Scientist: How does the starting minibinder sit on its target, centrin-2-like isoform X1 from Gastropoda?

Target: MGGKMGKKVKNKMSTAKGPTLTRQMTEEEIQEQNTKLKYLEEEFNCMDVIGDNRLNYGEFVRLMRLLRYPTGHEGAKIIWLKQLGKNERSTMTKDEYVNLMTKDTTLEKLTSVWRCVYEEFDHDHSGWASKQDVINGLENSLGIPVKGTLKEKIDAMDENGDGKIYYSNFLRMQLHLIQKQGSISHDTSAN

Starting design: QAEDALDAIFESFSSLLLELVKLKDDDDDDDDDEDAEIRRRKRKRLEKRIARKFMKKFAKLYNQ

The two are predicted to dock like this:
């Protein structure tokens, strides 16, 4: 008698409606949002080589180029000077970058190609992918055979030797491949 | 050169990126759970299509 009860109580939260929220997010939606925030932080980290939580103007322009922002250098300049009100001596913190990308959804969407690709590897939105997850994503989701040189590049993305490939590791490999293809690292405004 | 090839690859995605930009985010005054889930699934399908189409063209750079 008195059977076992599985604990499947939905958490009902009755709150007054705020001006910006009309429904509660599911656990899956919260996880996806948190993972997207992590990816945005890792884009910043990819360019903050010194690790001092500062991007200068040139590094921001290079990040927009890496993410293939369609309006090129001029669009990145407009964001920095006009949208953010910075000058060429200013810097950007990680929090400022994440806020920019969160508030300007058009910019976020236009710079999303690498995040879209990496999400085929990070299926569970944990914020990292194993080497096997990357191989599976390439072969099964994207239809790209993994062999030879590509396998070596996947192994190299595991920069910490812990079997985990973070989005920043993936991005650095893309940056390296683009630079190796004859891209001039010499930025004239810096470029 | 490689920069030109990469630019051509990204340019071929402009219509998909514009389609992504056009997706409604969270400005619905009457946004219930069903409508939000439909938009989320539509965005995820488009993102997967972007990923697949892009990587098929970009994979040549891995194999030089």
């Amino acid at each position: 008698m008195g059977g076992k009860m599985g604990k499947k109580v939905k958490n009902k939260m009755s709150t007054a409606k705020g001006p910006t929220l009309t429904r509660q997010m599911t656990e899956e939606e919260i996880q996806e949002q948190n993972t997207k925030l992590k990816y945005l932080e890792e884009e910043f980290n990819c360019m903050d080589v010194i690790g001092d939580n500062r991007l200068n103007y040139g590094e921001f322009v290079r990040l927009m180029r890496l993410l293939r922002y369609p309006t090129g250098h001029e669009g990145a300049k407009i964001i920095w000077l006009k949208q953010l009100g910075k000058n060429e001596r200013s810097t950007m913190t990680k929090d400022e970058y994440v806020n920019l990308m969160t508030k300007d959804t058009t910019l976020e969407k236009l710079t999303s190609v690498w995040r879209c690709v990496y999400e085929e590897f990070d299926h569970d939105h944990s914020g990292w992918a194993s080497k096997q997850d990357v191989i599976n994503g390439l072969e099964n989701s994207l239809g790209i055979p993994v062999k030879g040189t590509l396998k070596e590049k996947i192994d190299a993305m595991d920069e910490n030797g812990d079997g985990k490939i973070y989005y920043s590791n993936f991005l650095r490999m893309q940056l390296h491949l683009i630079q190796k293809q004859g891209s001039i690292s010499h930025d004239t405004s810096a470029n | 050169q490689a920069e030109d090839a990469l630019d051509a690859i990204f340019e071929s995605f402009s219509s998909l990126l514009l389609e992504l930009v056009k997706l409604k985010d969270d400005d619905d005054d009457d946004d219930d759970d069903e409508d939000a889930e439909i938009r989320r699934r539509k965005r995820k399908r488009l993102e997967k299509r972007i990923a697949r189409k892009f990587m098929k063209k970009f994979a040549k750079l891995y194999n030089q």

Colleague: It has two helices joined by an aspartate-rich loop. The first runs past target R68, V113 and K109. The second offers charged residues to target E32, E119 and their surroundings, then lays F54, M55, F58 and Y62 along a largely hydrophobic surface that includes target W114, V117 and L177. All the structures and outcomes here are computed predictions, not measurements.

Scientist: What does E47H do?

Colleague: It ranks higher and becomes the best design so far. Binder E47 sat beside another negative charge, target E119. Histidine hydrogen-bonds to that glutamate while still touching target C116, so an attraction probably replaces a repulsion.

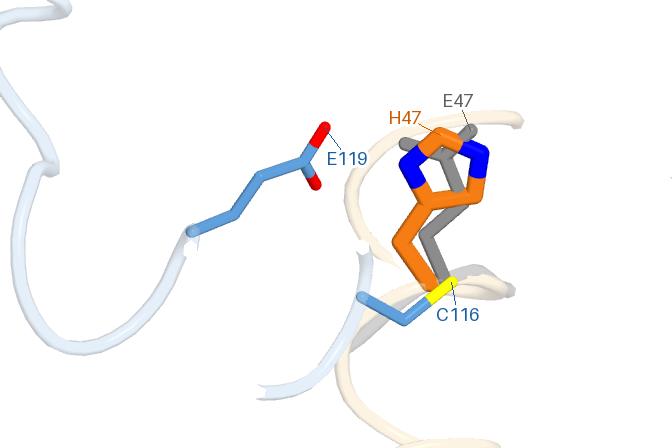
E47H beside target C116 and E119, with the old side chain gray, the new one orange and target residues blue. Throughout, dashed lines are the polar contacts of just the one model drawn; the text follows the consensus of the predictions, so the two can differ.

Scientist: And D28T, E37L, R40I and F58S together?

Colleague: The ranking hardly moves, so they are not kept. Binder position 28 stays clear of the target, and L37 removes a like-charge pairing with target E29. But I40 loses the salt bridges to target E28 and E32, S58 only grazes target W114, and the binder shifts. Gains and losses may cancel.

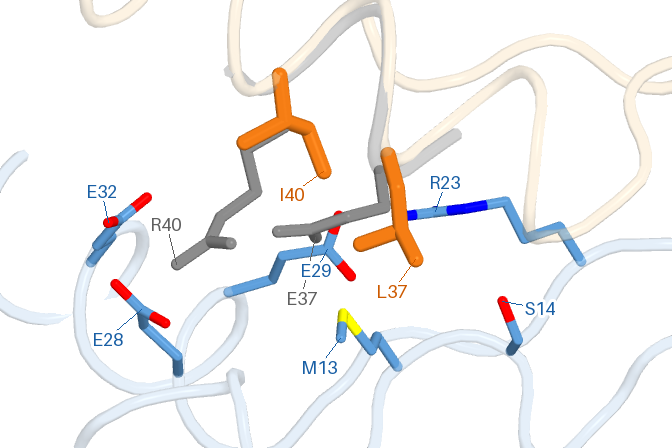
R40I and E37L with target R23, E28, E29 and E32.

Scientist: What about A2L with E3L, at the start of the first helix?

Colleague: That mutant scores below the best design so far. Binder L2 rests against target Q181 as alanine did, and position 3 only skims the target with either residue. The contacts don't explain the drop.

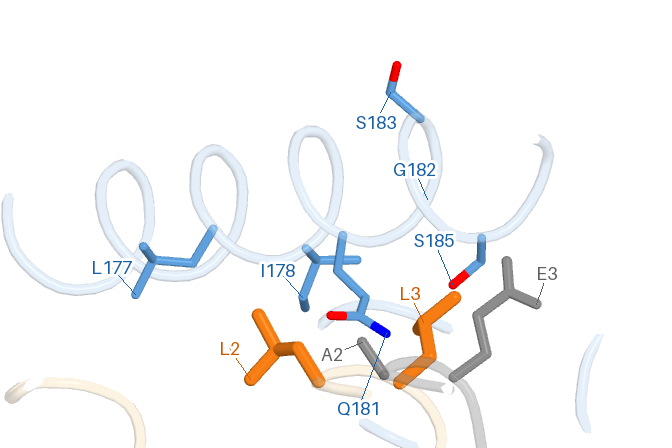
E3L and A2L near target Q181, G182 and S185.

Scientist: How does Y62R fare?

Colleague: Far worse, and the binder can no longer be placed reliably. Its tyrosine lay against target L150 and L177 and hydrogen-bonded to Q174. A flexible, charged arginine is presumably a poor substitute for a ring between those leucines, especially with target K153 nearby.

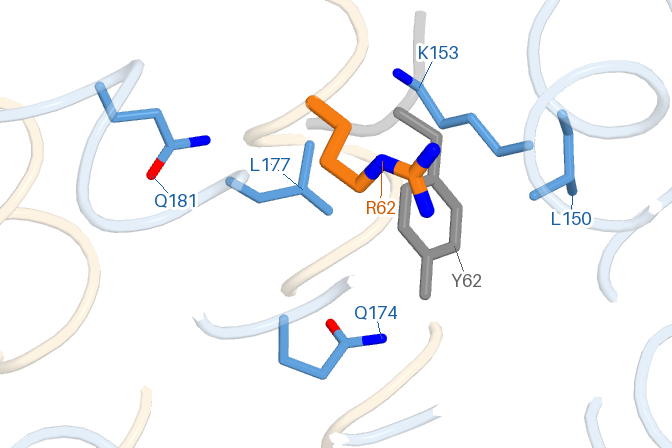
Y62R among target L150, K153, Q174 and L177.

Scientist: Suppose we combine L6A, F10I, L23W and K48E.

Colleague: Predicted binding is reduced. Binder A6 no longer reaches target I178, I10 keeps target P70 but loses R68, and E48 puts a negative charge beside target E120. W23 preserves the backbone hydrogen bond to target K109. Lost packing and new repulsion could both contribute.

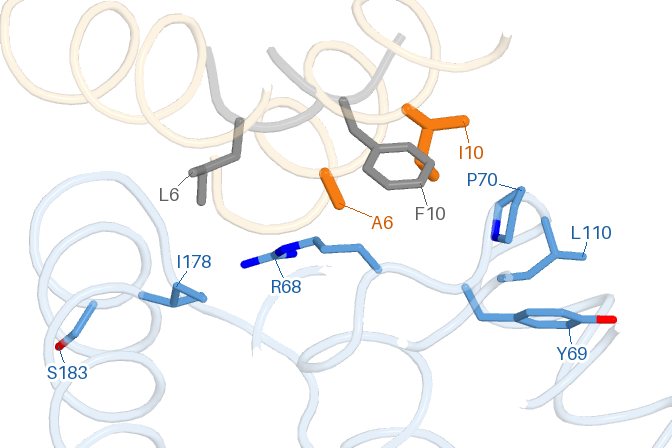
F10I and L6A near target R68, P70 and I178.

Scientist: What happens with E37A alone?

Colleague: Predicted binding is essentially unchanged, and the mutation is not carried forward. Alanine removes the like charge near target E29 but makes no lasting contact. That repulsion seems to cost little.

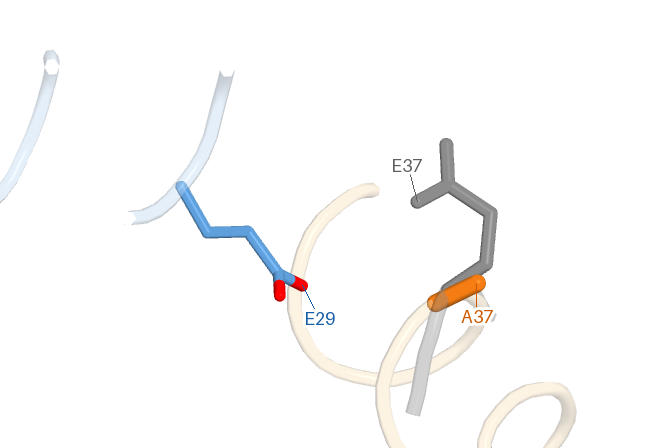
E37A opposite target E29.

Scientist: And L6M, L23P, D32A and R40H?

Colleague: This mutant ranks far lower. Binder M6 loses target I178, and A32 gives up a marginal contact. H40 has a hydrogen bond to target E32 where arginine bridged both E28 and E32. The backbone bond from binder position 23 to target K109 also goes, perhaps because proline restricts the loop and has no amide hydrogen. The blame can't be assigned to any one mutation.

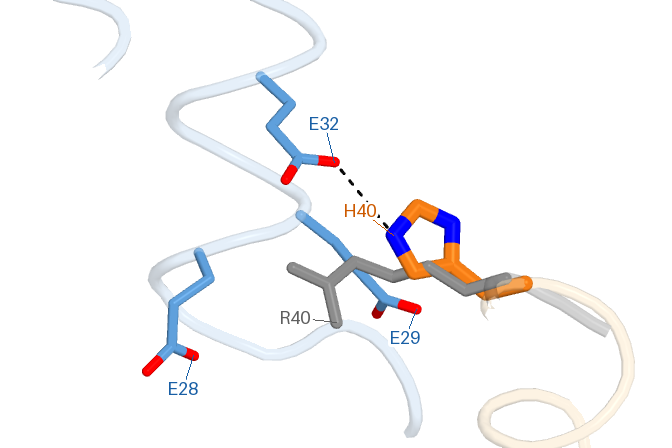
R40H facing target E28, E29 and E32.

Scientist: What comes of K48R with I50E?

Colleague: The predicted effect is strongly negative, with no dependable placement. Binder K48 lay against target E120 and S141, and arginine keeps its charge. I50 touched target V113 and C116, so a carboxylate on that nonpolar patch is the likelier culprit, though it isn't tested alone.

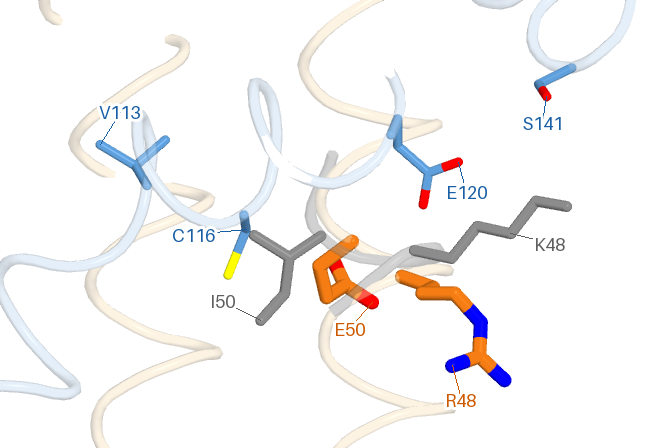
K48R and I50E with target V113, C116, E120 and S141.

Scientist: How about L20A?

Colleague: It ranks worse. Binder L20 leaned on target K109, which alanine scarcely reaches. Lysine has a long hydrocarbon stem, and covering it appears to be worthwhile.

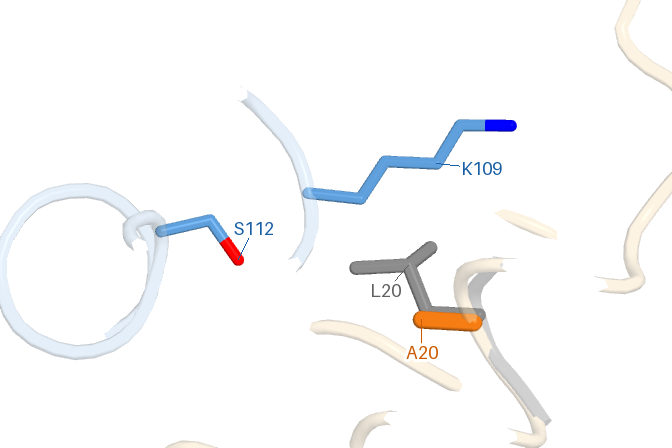
L20A beside target K109 and S112.

Scientist: What do D7Q, L20Y, H47R and A59V do together?

Colleague: They improve predicted binding, and all are carried forward. Binder Y20 stays against target K109 and adds a backbone hydrogen bond with it. R47 turns the hydrogen bond with target E119 into a salt bridge, and V59 meets target I144 with a larger side chain. Q7 gives up a salt bridge to target R68. The new bonds plausibly outweigh that loss, but the credit belongs to the set.

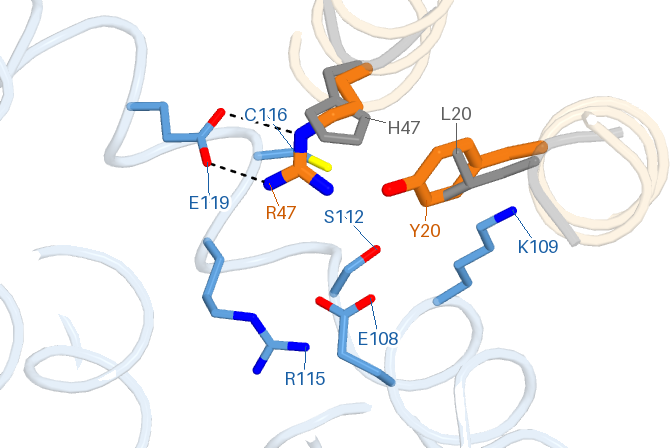
H47R and L20Y near target K109, C116 and E119.

Scientist: And D29S, K48Q, F54W and F58Y?

Colleague: The mutant scores about level with the best design so far, which stays. Binder S29 loses target T22, and Q48 keeps target E120 but not S141. W54 and Y58 retain the packing around target W114, with Y58 adding a hydrogen bond to target Q174. Other aromatic rings seem to be tolerated here.

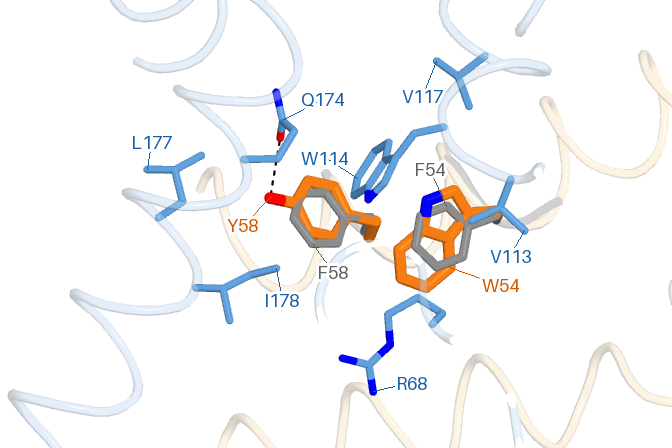
F58Y and F54W against target V113, W114, Q174 and I178.

Scientist: What about the prolines A5P and D29P?

Colleague: There is no appreciable change in rank, and neither is kept. Binder position 5 has no regular partner either way, and P29 lets go of target T22. Binder A2 loses target Q181, and E3 its salt bridges to target R65 and R68, which suggests those contacts are dispensable.

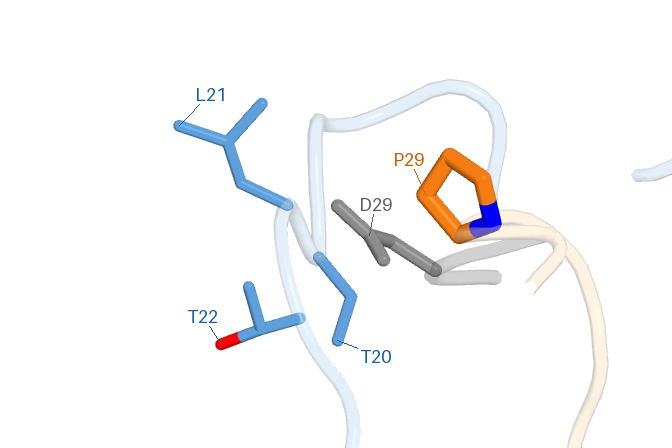
D29P near target T20, L21 and T22.

Scientist: Where do L23M, R40K, F54D and Y62F land?

Colleague: Far below the best design so far, with no trustworthy model of the complex. Binder M23 stays hydrophobic, K40 stays positive, and F62 keeps its ring but lacks a hydroxyl to offer target Q174. D54 is the harshest change, replacing a ring on target V113 and W114 with a charge. It is the main suspect, though not isolated.

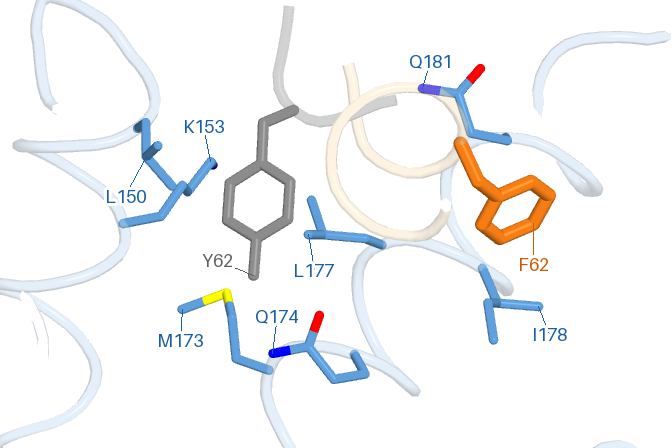
Y62F laid onto the earlier design's pose, among target L150, K153, Q174 and L177.

Scientist: And F54L by itself?

Colleague: Predicted binding is sharply reduced. Binder L54 still touches target V113 but loses W114, and the binder shifts. Being hydrophobic apparently isn't enough: this position seems to need an aromatic ring broad enough to reach both.

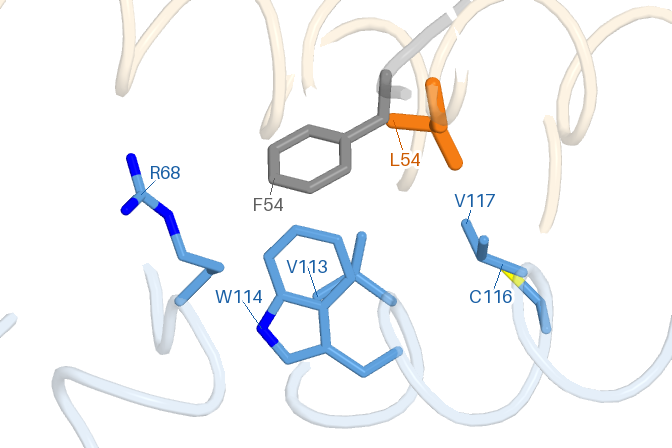
F54L beside target V113 and W114.

Scientist: What is the result of Y20K, D27R, R40A and A51G?

Colleague: A much lower rank and no convincing placement, so any explanation rests on the old contacts. Binder K20 would face target K109, and R27 would oppose target R23, which the aspartate bridged. A40 cannot bridge target E28 and E32. G51 removes the methyl against target C116 and V117 and may loosen the helix.

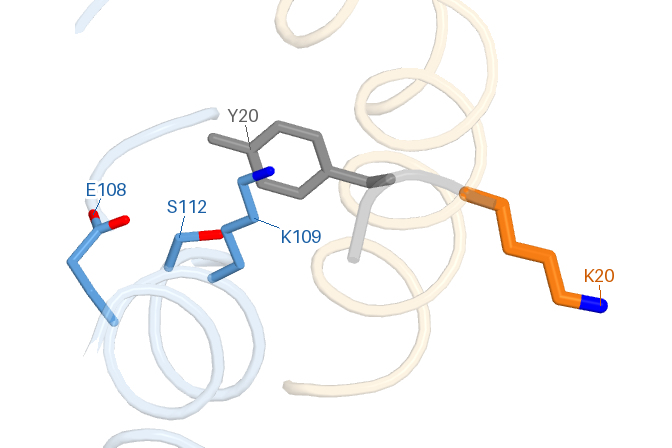
Y20K laid onto the earlier design's pose, near target E108, K109 and S112.

Scientist: How do F13L and L23M do?

Colleague: They rank higher, and both are kept. Binder L13 touches target V113 as phenylalanine did, and M23 maintains the backbone bond to target K109. Nearby, binder L17 moves from target L110 to V113, and D25 gains a hydrogen bond to target T105. The benefit may come from this resettling, since the mutated residues find no new partners.

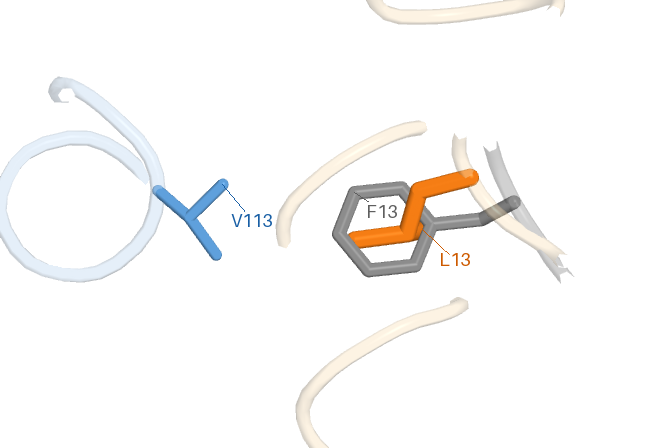
F13L next to target V113.

Scientist: And A2I, F10Y, F54R and M55N?

Colleague: The predicted effect is heavily negative, and the binder's position becomes uncertain. I2 and Y10 enlarge binder residues that met target Q181 and R68. R54 and N55 put charged and polar groups where the binder covered target V113, W114, V117, L142, I144 and F170, which probably matters more.

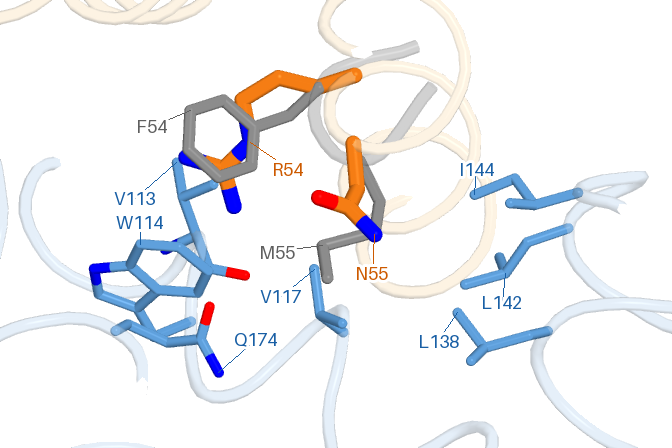
M55N and F54R laid onto the earlier design's pose, among target V113, W114, V117, L142 and I144.

Scientist: Which design is best overall?

Colleague: The one carrying D7Q, F13L, L20Y, L23M, E47R and A59V. It ranks far above the start, and its interface is predicted with confidence.

Final design: QAEDALQAIFESLSSLLLEYVKMKDDDDDDDDDEDAEIRRRKRKRLRKRIARKFMKKFVKLYNQ

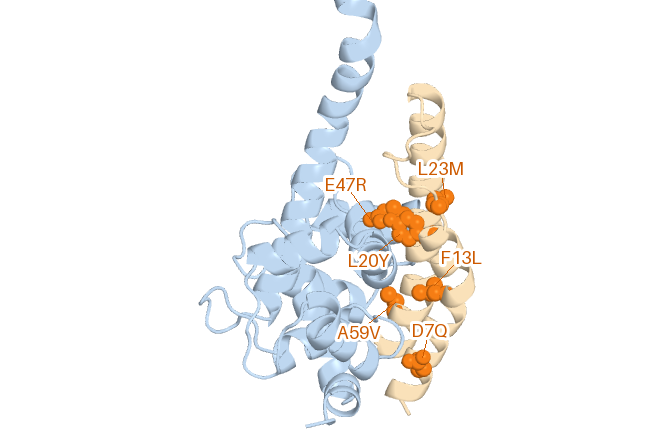
The whole final complex, with the target pale blue, the binder pale orange and side chains that differ from the start as orange spheres.

Scientist: So what does this target want from a binder?

Colleague: The predictions favor an aromatic ring at binder position 54, across target V113 and W114, and tyrosine at 62, by target L177. These have the clearest support from single mutations, along with a side chain at 20 large enough to cover target K109. Position 47 favors histidine or arginine facing target E119.

With less direct evidence, they favor nonpolar residues at binder positions 6, 13, 50, 51, 55 and 59, and a loop that keeps the backbone bond from 23 to target K109. Binder positions 5, 29 and 37 look permissive, and even 58 accepts serine in one combination. The things to avoid are shrinking 20 or 54, arginine at 62 and, judging from combined mutants, charges on the hydrophobic surface or like charges facing target K109 and E120.